Biochemist: The target is YegP, a protein of the UPF0339 family, and the design is a 70-residue minibinder.

Target: MALGHYEIKKAKNGQYHFNLKASNGEIILSSEMYASKASAENGIASVQSNSPQESQYELKHNTKNEPYFVLKAKNHQVIGVSESYSSPTAAKNGIASVMKNGLSTVIKDLTL

Starting binder: QKRYKGDPKASKRAKKKMEKIIKKMEKGGFNPERDFERLEDFKKKYGDYLSLEDYNEFIEFSIQVKRAFQ

Here is the predicted structure of the unmutated complex.
Amino acid sequence: MALGHYEIKKAKNGQYHFNLKASNGEIILSSEMYASKASAENGIASVQSNSPQESQYELKHNTKNEPYFVLKAKNHQVIGVSESYSSPTAAKNGIASVMKNGLSTVIKDLTL
Amino acid sequence: QKRYKGDPKASKRAKKKMEKIIKKMEKGGFNPERDFERLEDFKKKYGDYLSLEDYNEFIEFSIQVKRAFQ
């Protein structure tokens, strides 16, 4: 089964961010905004190194009581947030997807 | 990493400012160009004064807003 990839984008305000996509093109983890591309690239490296470790994920619920998860670095800072899911089982499947796809070394630079 | 610079009064003030920004955006609707800049300016000025918990709350909010307007 093919791995997904990271996409680096530049927002209208000039800040950078990335998303991790599964092989079907769905965004499975989103980053914060960064002031530089180098910082976004460091963020990707942090996701790559932390994503295989189930202990770095935290399942949460939003104000609508919908489950989602965050990925944390070793310093306990949040480095990525998932979409909201319809059930805890779907959110756990999303975690498994990030654990697999986060290992991807494919980074598409969509900035110019 | 650095979440707190050892001044509990500064940390409380940073948290209060964070809460005001979030409430204002939730009540008044979100404008992507203006409000992303406001979030980054807050992070630069106050981010190091937030506790880890409050910093993570701010980051999560920022990412959720970004997802909504990608």

Where do they meet?

Structural biologist: On a set of YegP strands carrying H17, S30, K60, Y68, V70 and V81, and on loops that include S31 to M33 and N75 to V78. The binder faces them mainly with helix 3, and partly with helix 2. Every structure here is a model, and every effect on binding is computed rather than measured.

Biochemist: What happens with E33Y+K66T, in binder helices 2 and 3?

Structural biologist: It ranks lower than the start. Y33 touches target K12, as the glutamate does. T66 stays against target H17 and M33 but loses the lysine's hydrogen bonds to H17 and the S31 backbone. Threonine may be too short, though either mutation could be responsible.

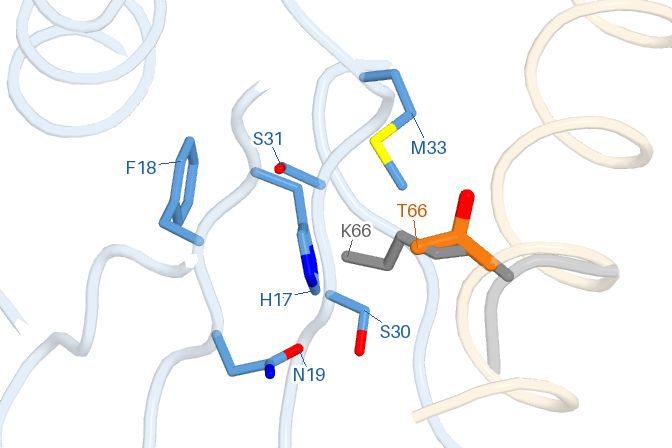
K66T near target H17, S31 and M33, with the old side chain gray, the new one orange and target residues blue. In every panel, a dashed line is a polar contact in that particular model; the description keeps to bonds found in a majority of the models.

Biochemist: And L52E, in helix 3?

Structural biologist: A large predicted loss. The leucine rests against target H76 and Q77, whereas the glutamate only grazes N75 and H76. That loop seems to favor a nonpolar partner over a charge that is costly to take out of water.

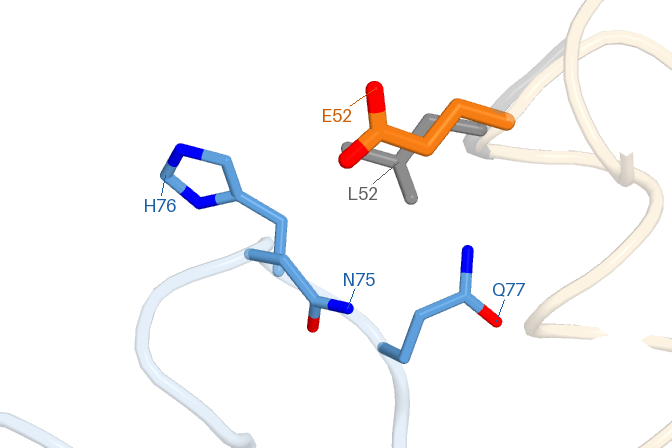
L52E beside target N75, H76 and Q77.

Biochemist: How does E33N+F36L fare, both in helix 2?

Structural biologist: It is expected to hurt. N33 hardly reaches target K12 and lacks the glutamate's complementary charge. L36 still meets target M33, with less surface to offer than the phenylalanine ring. Either change could matter.

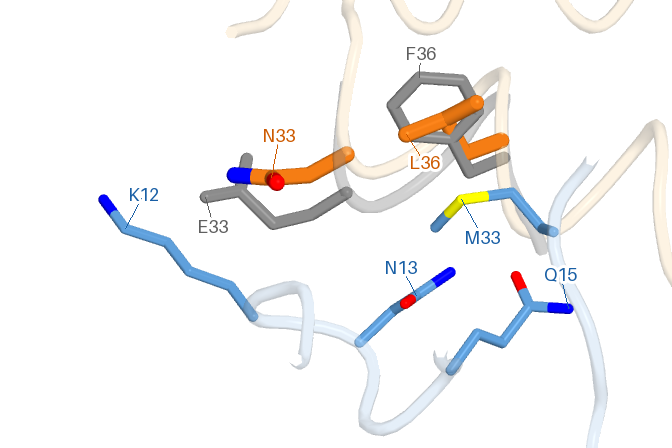
E33N+F36L with target K12 and M33.

Biochemist: What about reversing a charge in helix 3 with E60R?

Structural biologist: That ranks far lower. Binder E60 forms a salt bridge with target K60, hydrogen-bonds to Y68 and lies against V70 and V78. Arginine keeps a bond to Y68 and touches V81, but gives up the rest. Placing a positive charge near the target's lysine is the likely problem.

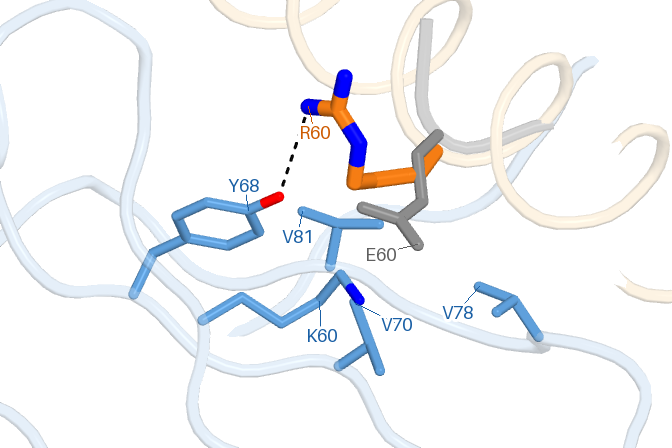
E60R among target K60, Y68, V70, V78 and V81.

Biochemist: And K43E+I59T, in helices 2 and 3?

Structural biologist: The predicted loss is large. Binder K43 pairs with target E32, while a glutamate there finds no lasting partner and may be repelled. The smaller, more polar T59 touches E32 in place of the isoleucine's hydrophobic contact with V78. Their effects can't be separated here.

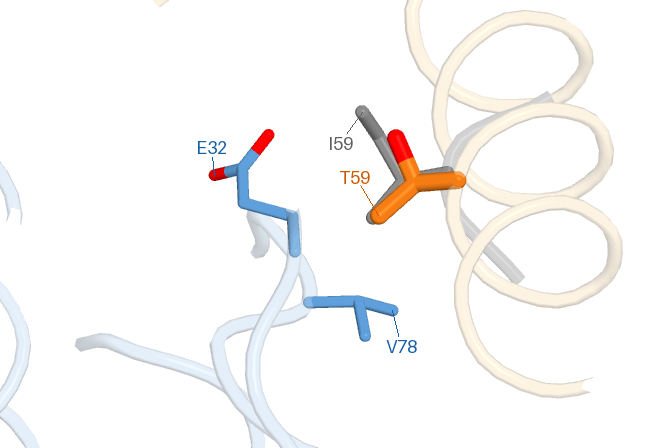
I59T with target E32 and V78.

Biochemist: What does L52E+E60K do?

Structural biologist: It ranks far lower, and the binder cannot be placed reliably, so there are no new contacts to read. L52E is already costly alone, and the second mutation removes the acid that pairs with target K60.

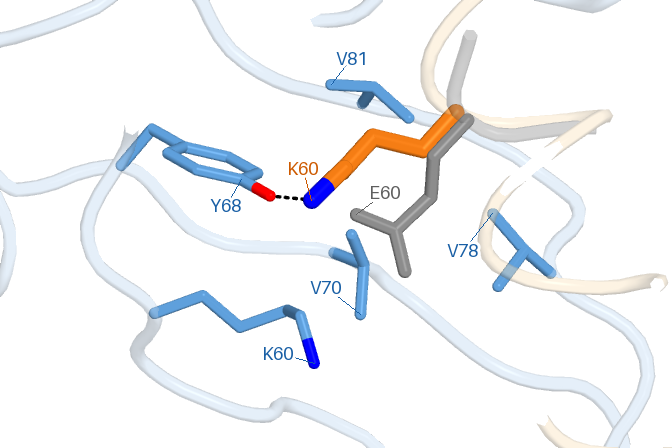
E60K with target K60, Y68 and V70.

Biochemist: And L52R+N56L, a helical turn apart?

Structural biologist: This is expected to hurt badly, and its modelled placement is also uncertain. In the starting design, binder N56 hydrogen-bonds to the backbone of target H76 and V78, which a leucine side chain cannot do. Arginine meanwhile puts a charge where L52 meets that loop. Both are plausible causes.

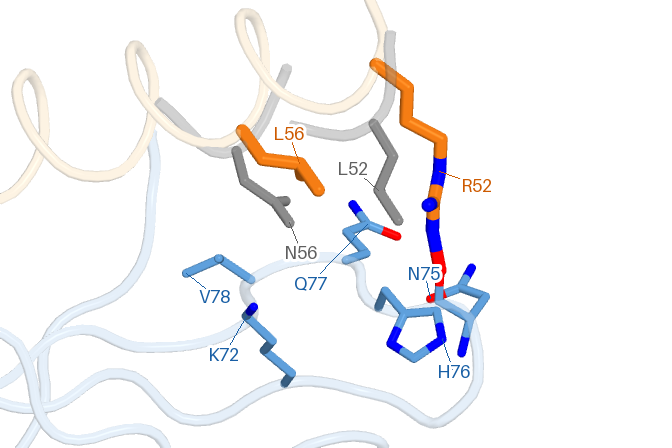
L52R+N56L beside target H76, Q77 and V78.

Biochemist: How about Q64M+Q70R, toward the binder's C-terminus?

Structural biologist: A predicted loss. M64 settles against target Y68, which the glutamine only brushes. But R70 merely skims target I27, giving up Q70's contact with H17 and hydrogen bond to N19. The new packing may not make up for that.

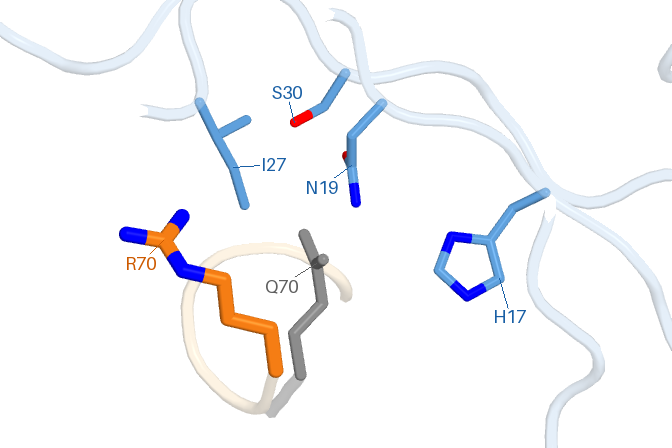
Q70R with target H17, N19 and I27.

Biochemist: What does K43M do by itself?

Structural biologist: It ranks far below the start. Methionine is long like lysine but uncharged, so the salt bridge to target E32 goes and nothing steady replaces it. Binder Q70 also loses its bond to target N19. This isolates position 43 and suggests that its positive charge matters.

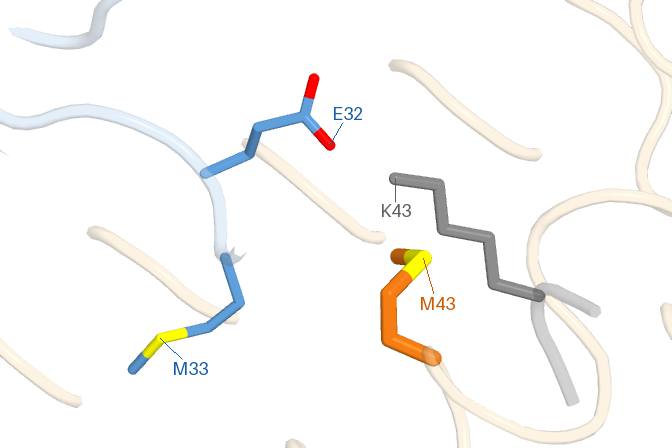
K43M beside target E32 and M33.

Biochemist: And K17L, in helix 1?

Structural biologist: It ranks higher and becomes the incumbent, the design to beat. Neither lysine nor leucine holds a contact with YegP. Elsewhere, binder Y4 gains a hydrogen bond to target Q77, I22 meets T63 and E40 meets M33. Binder Y55 and N56 lose their packing with Q77, and K66 its packing with H17. Leucine might adjust how the helices sit together, but the contacts don't establish why.

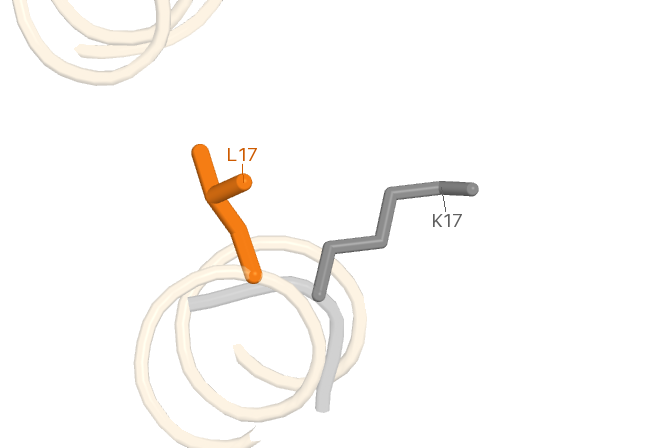
K17L, with the old binder laid onto the new pose and no target residue close enough to draw.

Biochemist: With L17 carried forward, what does E40T+Y55H give?

Structural biologist: A large predicted loss. In the incumbent, E40 in helix 2 hydrogen-bonds to target Q15, and Y55 in helix 3 both bonds to and leans on target E32. T40 still touches M33 but bonds to N13 instead, while the shorter H55 scarcely reaches E32. The binder shifts, and its K66 loses the bond to the target's S31 backbone. Both side chains may need their reach.

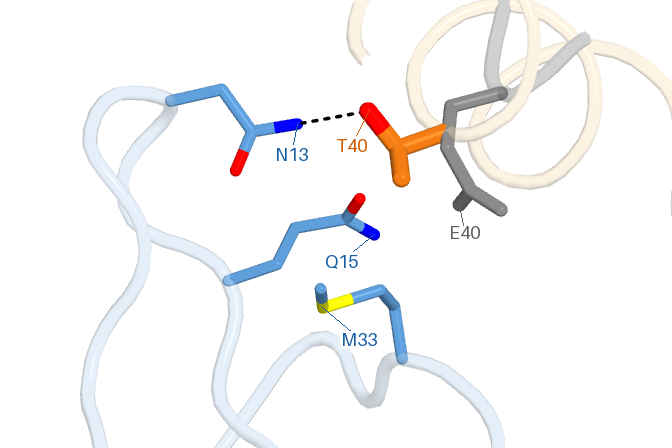
E40T with target N13, Q15 and M33.

Biochemist: And E60Y+I63Y, in helix 3?

Structural biologist: It ranks far lower, with no trustworthy model of the complex. The incumbent's I63 nestles against target S31, E32 and V81, where a tyrosine may be too bulky. The salt bridge to target K60 is forfeited too, so neither mutation takes the blame alone.

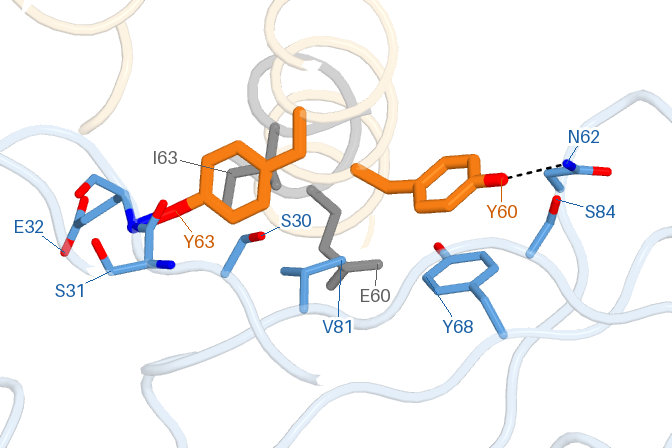
E60Y+I63Y with target S31, E32, Y68 and V81.

Biochemist: What about E40D?

Structural biologist: It is expected to hurt. Aspartate keeps the charge but is one carbon shorter. It bonds to target N13 rather than Q15 and leaves M33, and binder I22 loses target T63. Length therefore appears to count at position 40.

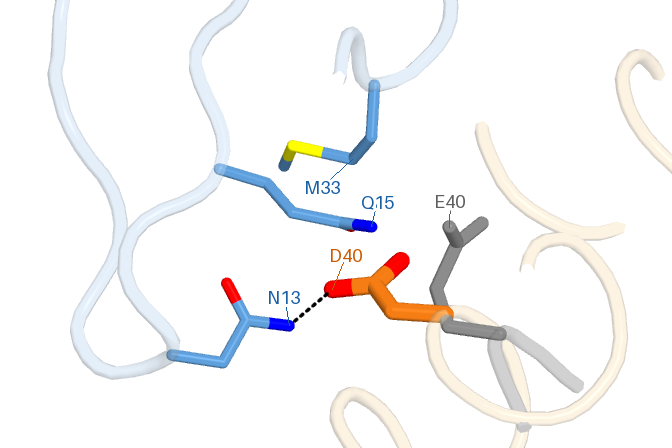
E40D with target N13, Q15 and M33.

Biochemist: How does K2P+K66R do, in the N-terminal loop and helix 3?

Structural biologist: A predicted gain, and both mutations join K17L in the incumbent. R66 keeps the bond to the target's S31 backbone and trades the lysine's hydrogen bond with H17 for packing against H17 and M33, which suits arginine's broad, flat tip. Position 2 stays off the target, although nearby Y4 now also rests on target Q77. Proline may stiffen that loop, so the credit is undivided.

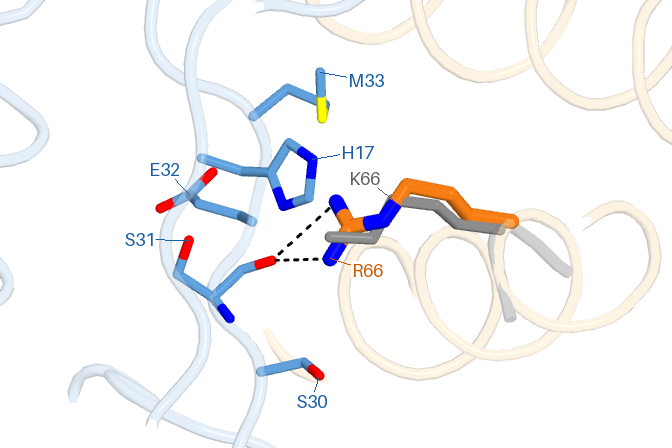
K66R with target H17, S31 and M33.

Biochemist: And N56A+R66Y on that background?

Structural biologist: It ranks far lower. A56 still touches target V78 but cannot make asparagine's bonds to the H76 and V78 backbone. Y66 lies against target H17 and M33 and bonds to H17, yet drops the S31 backbone bond. Both positions lose their hold on the target's main chain, a possible explanation.

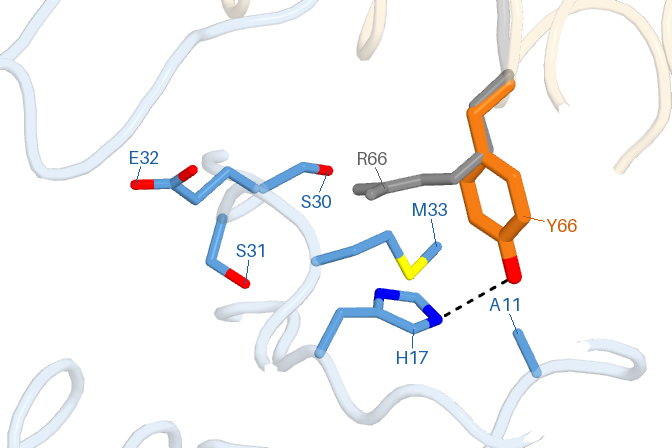
R66Y with target H17, S31 and M33.

Biochemist: What about R67K, late in helix 3?

Structural biologist: It ranks about level, and the incumbent keeps R67. Lysine retains the hydrogen bond to target S30, but not arginine's bond to the V81 backbone or its contact with E83. Those interactions seem to add little.

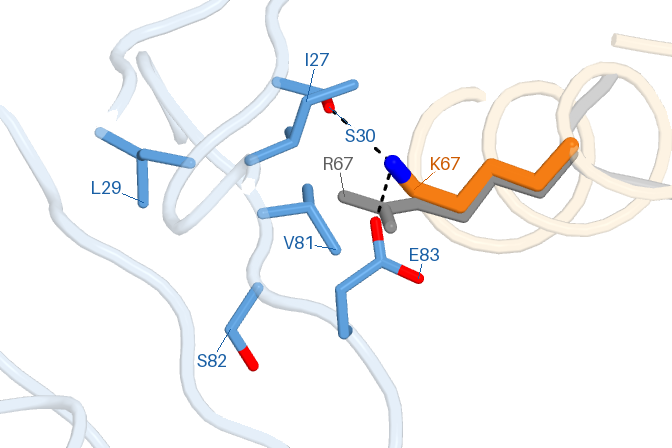
R67K with target S30, V81 and E83.

Biochemist: And E60Q+Q64M?

Structural biologist: That is a predicted loss. Q60 preserves the packing with target K60 and V70 and the bond to Y68, but a neutral amide cannot form the salt bridge. M64 makes fuller contact with target N62 and Y68. The missing charge is a reasonable suspect, although Q64M, never tested alone, appears in both this and an earlier lower-ranked variant.

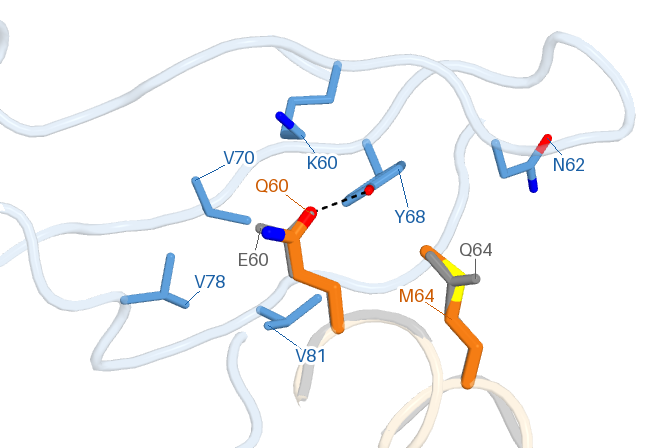
E60Q+Q64M with target K60, N62, Y68 and V70.

Biochemist: How does L52A+R66Q compare?

Structural biologist: It is expected to hurt considerably. Alanine falls short of target H76 and Q77, and binder Y4 loses Q77 as well. Q66 bonds to target H17 and the S31 backbone and still touches M33, and binder Q64 and R67 pick up new hydrogen bonds. That points toward the missing leucine, without clearing R66Q.

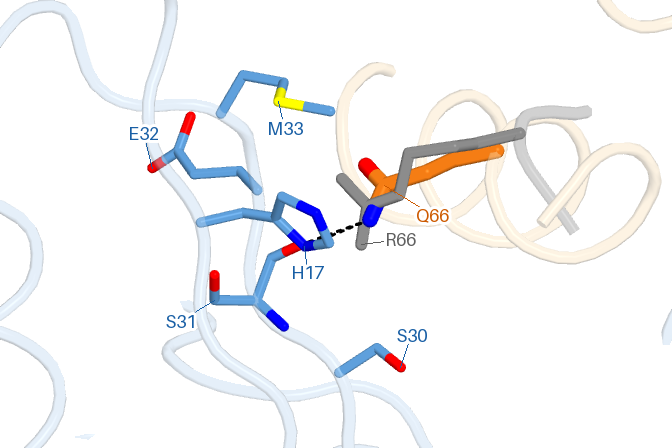
R66Q with target H17, S31 and M33.

Biochemist: And Y55N+E60Y?

Structural biologist: It ranks lower. N55 loses the tyrosine's hold on target E32. Y60 spreads across target K60, Y68, V70 and V78 without the glutamate's salt bridge or hydrogen bond. Binder E57 pairs with target K60 instead, which may cushion the loss.

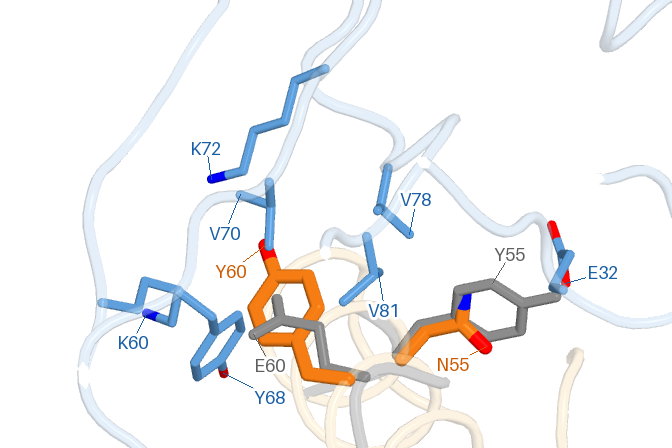
Y55N+E60Y with target E32, K60, Y68, V70 and V78.

Biochemist: Which design comes out best overall?

Structural biologist: The one carrying K2P+K17L+K66R. It ranks far higher than the start, and its interface is predicted with confidence.

Final binder: QPRYKGDPKASKRAKKLMEKIIKKMEKGGFNPERDFERLEDFKKKYGDYLSLEDYNEFIEFSIQVRRAFQ

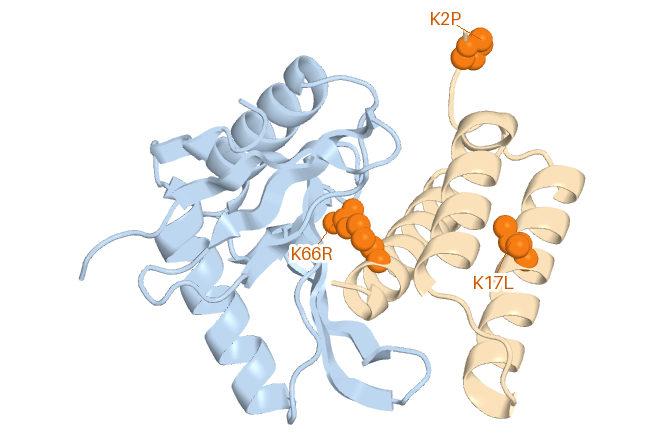
The final complex, with the target pale blue, the binder pale orange and side chains that differ from the start as orange spheres.

Biochemist: So what does this target want from a binder?

Structural biologist: The predictions favor a helix that combines nonpolar packing with well-placed polar groups. Single mutations give the clearest support for leucine at binder position 52 against target H76 and Q77, a positive charge at 43 for target E32, and a full-length glutamate at 40 near M33. They also favor glutamate over arginine at 60, facing target K60 and Y68.

Paired mutations suggest, less firmly, keeping asparagine at binder position 56 for the target's H76 and V78 backbone, tyrosine at 55 for E32, and isoleucines at 59 and 63 for V78 and V81. A long, basic side chain at 66 suits target H17, M33 and the S31 backbone, while 67 accepts arginine or lysine. Away from the interface, leucine is favored at 17, and proline at 2 accompanies a predicted gain.

The changes to avoid are removing or reversing the charges at binder positions 43 and 60, charging or shrinking 52, shortening 40, and trading backbone hydrogen bonds for nonpolar or aromatic contact.